Biochemist: What are the two sequences?

Structural biologist: The target is a cupin 2 conserved barrel domain protein from Burkholderiaceae: MADLTAIGEALGVPTTYFYSLSKPRSVPWVTRPDERRTVYYAAGITDILVSPNMRSRFSILESHLAPGASSGERSVDDSDEQGGFVLEGELTIWIDGDDTPVTLGPNDAFQLPAHQRFRYANLGDTLTRVIWVFT

The starting binder is a nanobody, numbered sequentially rather than by an antibody scheme: QVQLVESGGGLVQAGGSLRLSCAASGSRFRLSAMGWYRQAPGKERELVAAINAGGDKTYYADSVKGRFTISRDNAKNTVYLQMNSLKPEDTAVYYCAAVDFLRGKQYWGQGTQVTVSS

This is the structural model for those sequences.
């Protein structure tokens, strides 16, 4: 908490990362577009927290992937479960181990069980936007 | 869980150099930031250096600026701290930290001892 803020401040992370943590919302169960916070930005991937409460049993974010952006490495997600819905562009997912990748387009959805190892990328030439739910 | 493993600590004479490494394993997505803290006996833990996921933003405490360099290899999920021109006052346990802003969590390594003798 205090250490988390120290790293953010030291790196000049946009104040929107921490804006909602310190200010009351006008409606506590709602996030307006101007109340959203970027919680990750690197390597062509931007994750924007769109749900109002980080300490709930799940969080909803909107992930933006520039053309060619990739998670780069396998992940071991310590979430119980996660899923997503592609708003625009394409999203390619590799389940860890030698599985053939699956490419999702607009209006496709996915759901991954707890602790699924996977990686993902935007192999297309336009922006990909995905609603992503984490538990 | 994210696990952080530090290496590269040890005993070195003043004016010498060490390179600390911290490998993150068991990670989920991409960690938003990584950094190094240190704690000398009887003192509060202090942030020494930090780097964001993209590697394009860095921070250094004034006491180490110009002598320490933080860098990151995202393919290996590893962060490095090159420590040059070491001084006895750099003696401390150095802790790797990694931050997940989405979950509001910071993960800590076990620490590695750096001792600088005069």
């Amino acid at each position: 908490m205090a250490d988390l803020t120290a790293i953010g401040e030291a790196l000049g992370v946009p104040t929107t990362y921490f804006y909602s943590l310190s200010k009351p919302r006008s409606v506590p169960w709602v996030t307006r577009p101007d109340e959203r916070r970027t919680v990750y930005y690197a390597a062509g991937i931007t994750d924007i927290l769109v749900s109002p409460n980080m300490r709930s049993r799940f969080s909803i974010l909107e992930s933006h992937l520039a053309p060619g952006a990739s998670s780069g490495e396998r992940s071991v997600d310590d979430s119980d479960e996660q899923g997503g819905f592609v708003l625009e562009g394409e999203l390619t997912i590799w389940i860890d181990g030698d599985d053939t990748p699956v490419t999702l387009g607009p209006n496709d959805a996915f759901q991954l069980p707890a602790h699924q190892r996977f990686r993902y990328a935007n192999l297309g030439d336009t922006l990909t936007r995905v609603i992503w739910v984490f538990t | 869980q994210v696990q952080l493993v530090e290496s590269g600590g040890g005993l070195v004479q003043a004016g010498g150099s060490l390179r600390l490494s911290c490998a993150a394993s068991g990670s989920r997505f991409r960690l938003s930031a990584m950094g190094w803290y240190r704690q000398a006996p009887g003192k509060e833990r202090e942030l020494v250096a930090a780097i964001n996921a993209g590697g394009d933003k860095t921070y250094y405490a004034d006491s180490v600026k110009g002598r320490f360099t933080i860098s990151r290899d995202n393919a290996k999920n590893t962060v490095y701290l090159q420590m040059n021109s070491l001084k006895p006052e750099d003696t401390a346990v150095y802790y790797c930290a990694a931050v997940d802003f989405l979950r509001g969590k910071q993960y800590w390594g076990q620490g590695t001892q750096v001792t600088v003798s005069s």

All structures and outcomes here are computed, not measured, and real binding may differ.

Biochemist: Where does the nanobody sit?

Structural biologist: Its framework and CDR2 meet a target helix bearing D3, I7, A10 and L11, while CDR1 and CDR3 reach strand residues such as Y40 and F134. Each design is compared with the template, the best binder so far.

Biochemist: Is K57->R in CDR2 harmful or helpful?

Structural biologist: Neither, the prediction suggests. K57 only grazes target L11, and arginine keeps its charge. The variant has no reliable pose.

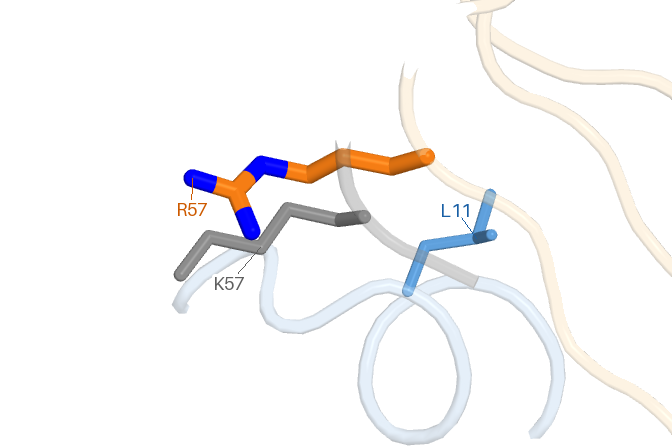
K57->R near target L11, with old side chains gray, new ones orange and target residues blue in all close-ups. Dashes in these pictures mark polar contacts in a single prediction; the text goes by what most predictions agree on, which may be fewer bonds.

Biochemist: Does Y59->V with F101->M help or harm?

Structural biologist: Neither, as modelled. Y59 in CDR2 rests on target A10, and F101 in CDR3 on target L4, V13 and F18. Both replacements are hydrophobic, but their placement is uncertain.

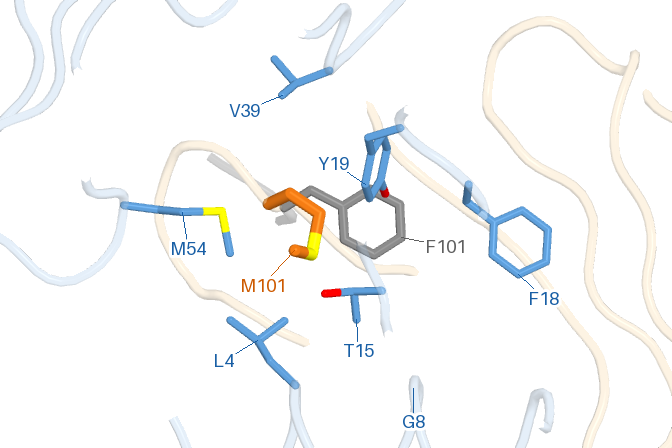
F101->M with target L4, V13's neighbor T15, F18 and V39.

Biochemist: Suppose T58->M goes into CDR2. What happens?

Structural biologist: Little change is expected. T58 only brushes target L11, and no dependable pose shows methionine reaching further.

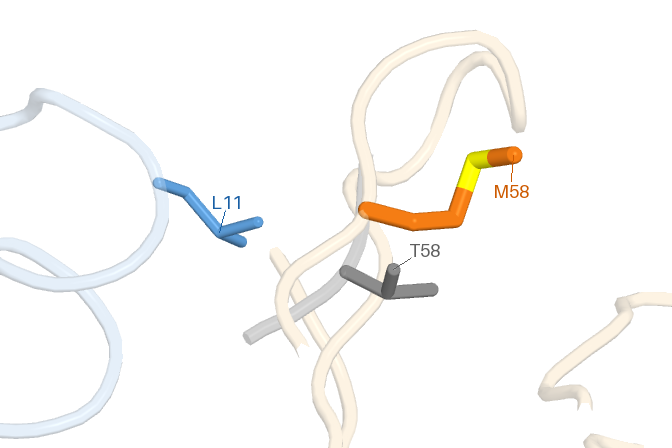
T58->M beside target L11.

Biochemist: With S27->H and F29->M in CDR1, is binding stronger or weaker?

Structural biologist: About level, computationally. S27 skims target V76 and D77, and F29 has no consistent partner, so there may be little to lose. The new pose is unresolved.

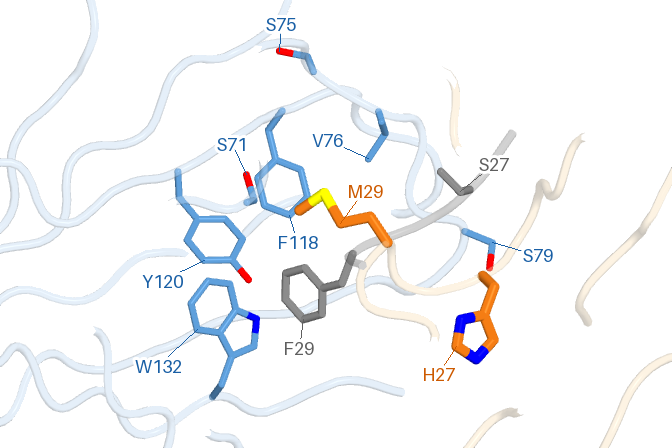
S27->H and F29->M with target S75, V76, F118 and W132.

Biochemist: Is F29->S with Q106->E worth synthesizing for tighter binding?

Structural biologist: Probably not; predicted binding is unchanged. Q106 in CDR3 lies against target D3 and hydrogen-bonds to the target's L4 backbone. Neither new residue can be placed confidently.

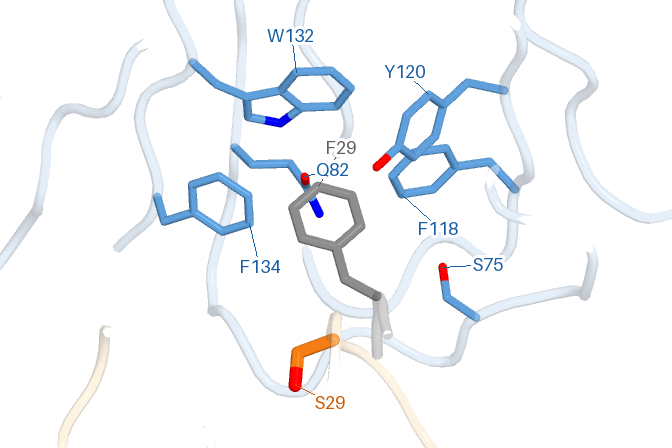
F29->S laid onto the earlier pose, with target Y120, W132 and F134.

Biochemist: Is Y59->H harmful or helpful?

Structural biologist: Neither, by prediction. Histidine might cover target A10 as the tyrosine ring does, but the pose is too uncertain to tell.

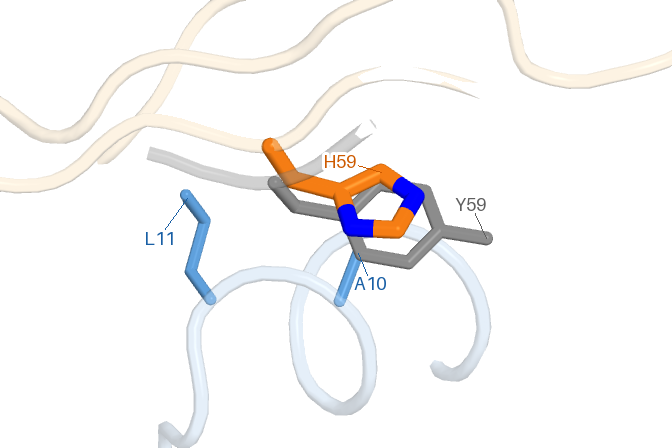
Y59->H with target A10 and L11.

Biochemist: Does R103->E in CDR3 help or harm?

Structural biologist: It is predicted to help. Arginine hydrogen-bonds to the backbone of target T135. Glutamate instead packs against target M54, bonds to its backbone and forms a salt bridge with target R55, so complementary charge is a plausible cause.

The pose also shifts. Binder R30 and A53 leave target Y40, R30 settles against target V76 and D78, and binder R28 meets target M54. This becomes the template.

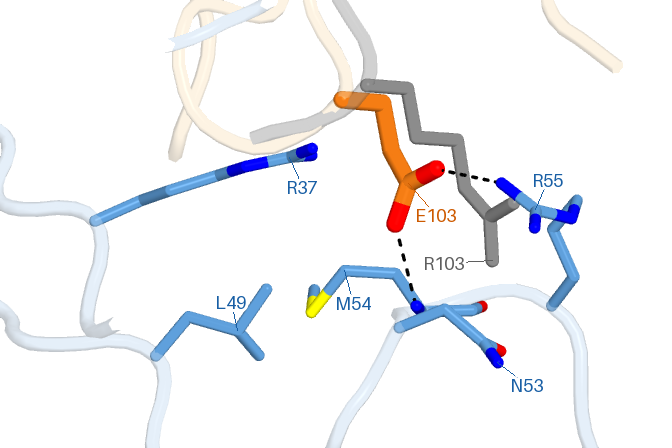
R103->E with target M54 and R55, the old binder laid onto the new pose.

Biochemist: What if R30->T in CDR1 is combined with N52->F in CDR2?

Structural biologist: Predicted binding weakens sharply, leaving no credible pose. R30 forms a salt bridge with target D78 and hydrogen bonds with target Q82 and Y120, and threonine lacks its charge and reach. N52 only skirts target L11, Y41 and A42, but phenylalanine could crowd them. Either substitution may be responsible.

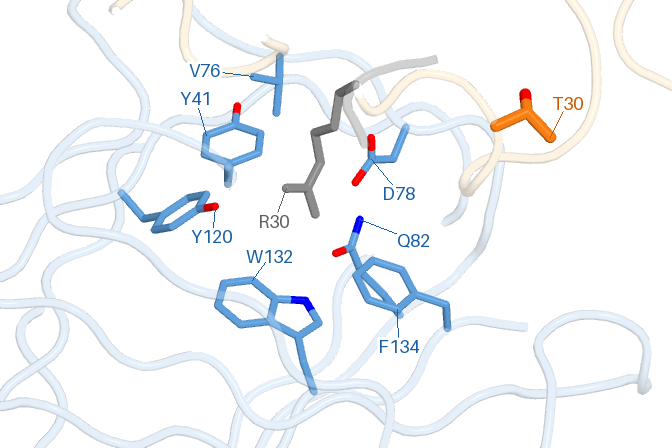
R30->T laid onto the earlier pose, with target D78, Q82 and Y120.

Biochemist: Is Q106->E alone stronger or weaker than the template?

Structural biologist: On par, as computed. Glutamine's packing on target D3 and L4 and its backbone bond give way to glancing contacts, and binder L102 loses target L49. These losses don't explain the level result.

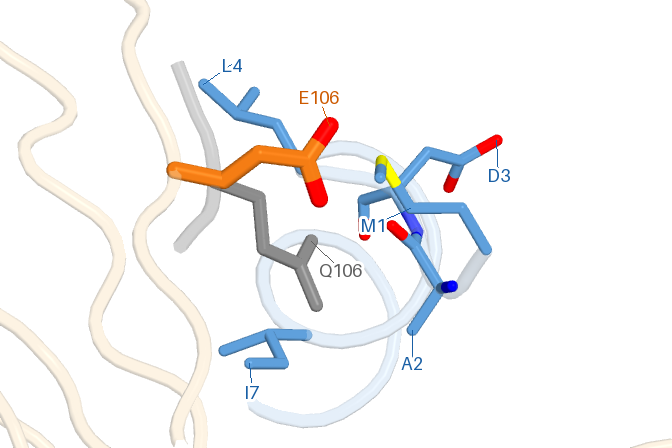
Q106->E with target M1, D3 and L4.

Biochemist: Is N52->S worth making?

Structural biologist: Probably not; binding is expected to stay similar. Serine, like asparagine, only brushes target L11 and Y41. Binder G26 gains a hydrogen bond to target S79 while binder K57 loses target L11 and Q106 packs less on target L4, changes that may offset each other.

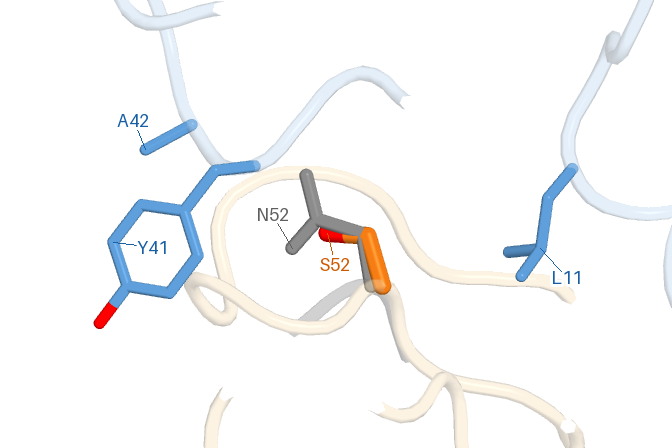
N52->S with target L11, Y41 and A42.

Biochemist: Is A50->T with D56->E, both in CDR2, harmful or helpful?

Structural biologist: Harmful, the prediction says. A50 sits against target L11, while D56 packs on target A42 and A43 and bonds to the A43 backbone. Either larger side chain might spoil a close fit, though no trustworthy pose shows how.

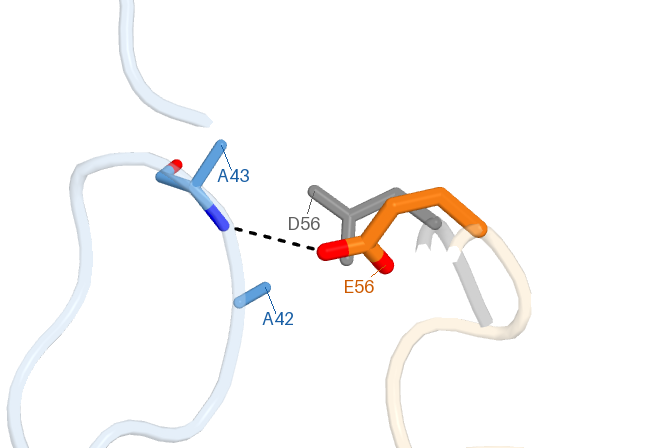
D56->E with target A42 and A43.

Biochemist: Does K57->R with F101->L help or harm?

Structural biologist: It helps, as modelled. Position 57 moves from target L11 to target Y40, where arginine's flat end may suit the ring. L101 keeps the backbone bond to target Y17 and the packing on Y17 and V39, giving up target L4, I7, G8 and V13 but gaining F18.

Binder D56 now bonds to target Y40, and binder N52 to the target's Y41 backbone. A better-seated CDR2 could explain the gain, but neither substitution is isolated on this template. Both carry forward.

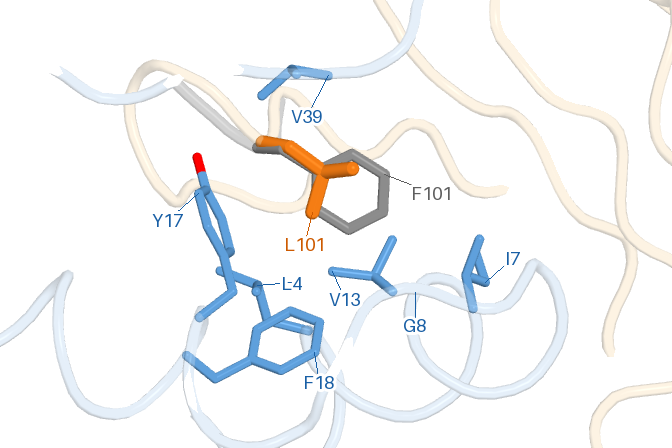
F101->L with target L4, Y17, F18 and V39.

Biochemist: Suppose L101->F and E103->H are introduced together?

Structural biologist: Expected binding falls steeply, with no reliable pose. L101 gives up its place against target Y17, F18 and V39 to a bulkier ring, and histidine cannot replace glutamate's salt bridge to target R55. The previous template accommodates F101, so I suspect the lost charge, without proof.

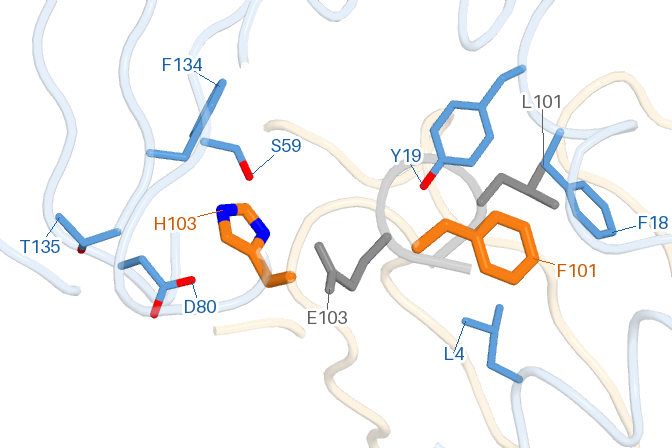
L101->F and E103->H with target L4, F18, D80 and F134.

Biochemist: Is D56->E with Y59->R stronger or weaker?

Structural biologist: Much weaker in the prediction, and the pose is uncertain. D56 bonds to target Y40 and the A43 backbone, which a longer acid may overshoot. Arginine also replaces the ring on target A10 with a charge. Both designs containing D56->E do worse, but each has another substitution.

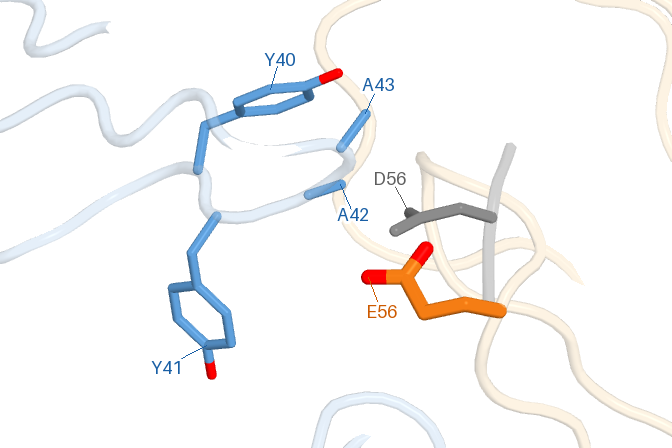
D56->E with target Y40, A42 and A43.

Biochemist: Is N52->L with K105->F in CDR3 worth synthesizing?

Structural biologist: No, it is predicted to bind worse. Leucine cannot make asparagine's bond to the target's Y41 backbone, and it leaves target Y40 for L11. F105 packs on target R55, which lysine only grazes.

The pose shifts, bringing binder F29 against target L61, W132 and F134, but binder R28 loses its bond to the target's M54 backbone and its salt bridge with target D80. The added packing seems not to compensate.

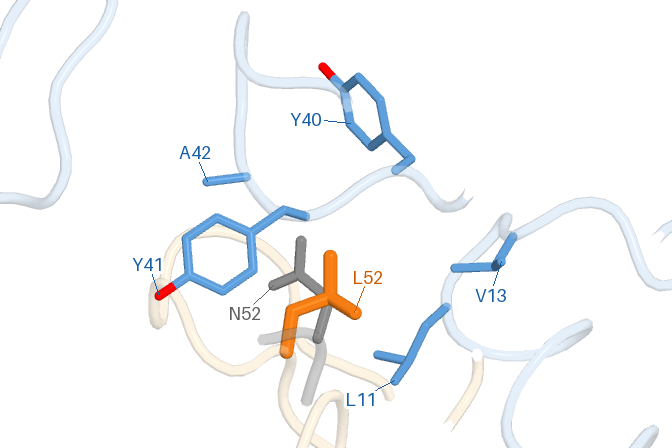
N52->L with target L11, Y40 and Y41.

Biochemist: Is N52->L with Y59->N harmful or helpful?

Structural biologist: Harmful, as computed. L52 again trades the Y41 bond for packing on target L11. N59 keeps target A10 and bonds to its backbone, and binder R57 gains target L11. However, binder R28 loses the same polar contacts, and binder R30 its bond to target Y120. The repetition casts suspicion on leucine, though it never appears alone.

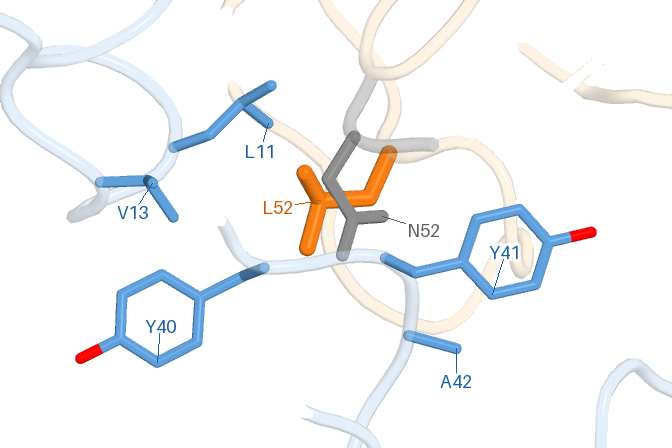
N52->L with target L11, V13 and Y41.

Biochemist: Does V99->A with Q106->E, both in CDR3, help or harm?

Structural biologist: It helps, by prediction. Alanine keeps target I7 but releases target L4, which binder L101 now contacts. E106 bonds to the backbones of target M1 and L4, despite the like charge of nearby target D3. Binder R28 adds a bond to the target's T135 backbone.

A smaller residue 99 may let the helix settle closer. Q106->E alone is neutral on an earlier template, so the gain may come from alanine or from the pairing. Both carry forward.

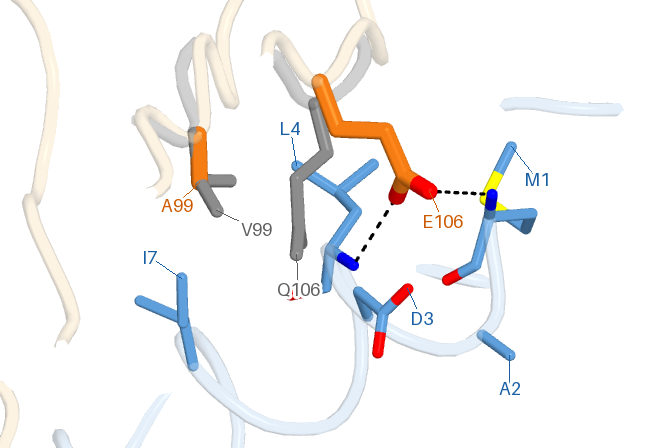
V99->A and Q106->E with target M1, D3, L4 and I7.

Biochemist: What would L101->K with K105->D do?

Structural biologist: Predicted binding drops heavily, and no dependable pose remains. L101 nestles among target L4, Y17 and F18, where burying lysine's charge would probably be costly. K105 only brushes target L4 and R55, and aspartate's own effect cannot be separated.

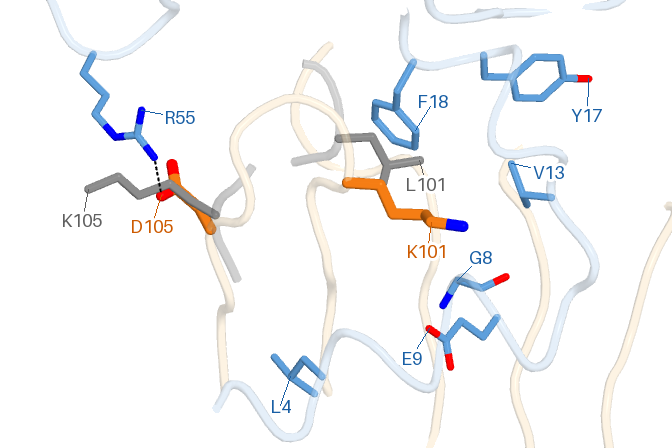
L101->K and K105->D with target L4, Y17, F18 and R55.

Biochemist: Which design is best overall?

Structural biologist: The one carrying K57->R, V99->A, F101->L, R103->E and Q106->E. It is predicted to bind far better than the start, with moderate confidence in its interface.

Its sequence is: QVQLVESGGGLVQAGGSLRLSCAASGSRFRLSAMGWYRQAPGKERELVAAINAGGDRTYYADSVKGRFTISRDNAKNTVYLQMNSLKPEDTAVYYCAAADLLEGKEYWGQGTQVTVSS

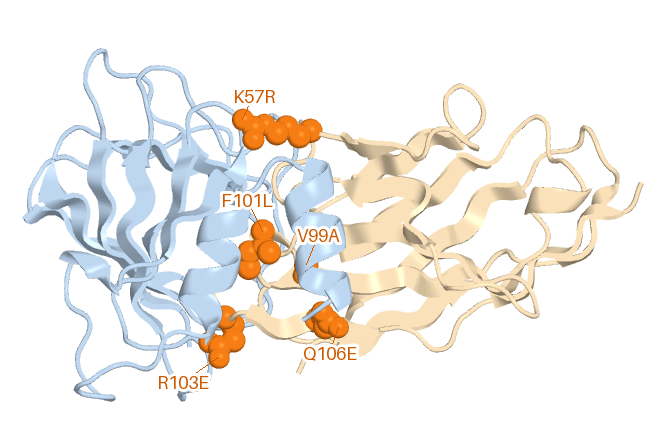
The final complex, with the target pale blue, the binder pale orange and side chains that differ from the start as orange spheres.

Biochemist: What does this target want from a binder?

Structural biologist: The predictions favor an acid at binder position 103, facing target R55; this is the only gain traced to a single substitution. They favor a hydrophobic residue at 101 against target L4, Y17 and F18, with L102 packing nearby. Against the target helix, they favor small side chains at 50 and 99, with E106 reaching its backbone.

In CDR1, they favor R28 bonding to the target backbone at M54 and T135, and R30 pairing with target D78. In CDR2, they favor N52, D56 and R57 along the target's Y40 to A43 stretch.

They argue against a charge at 101, losing the acid at 103 or the arginine at 30, lengthening D56, and bulky hydrophobic residues at 52. Those warnings are inferences, since each comes from paired substitutions.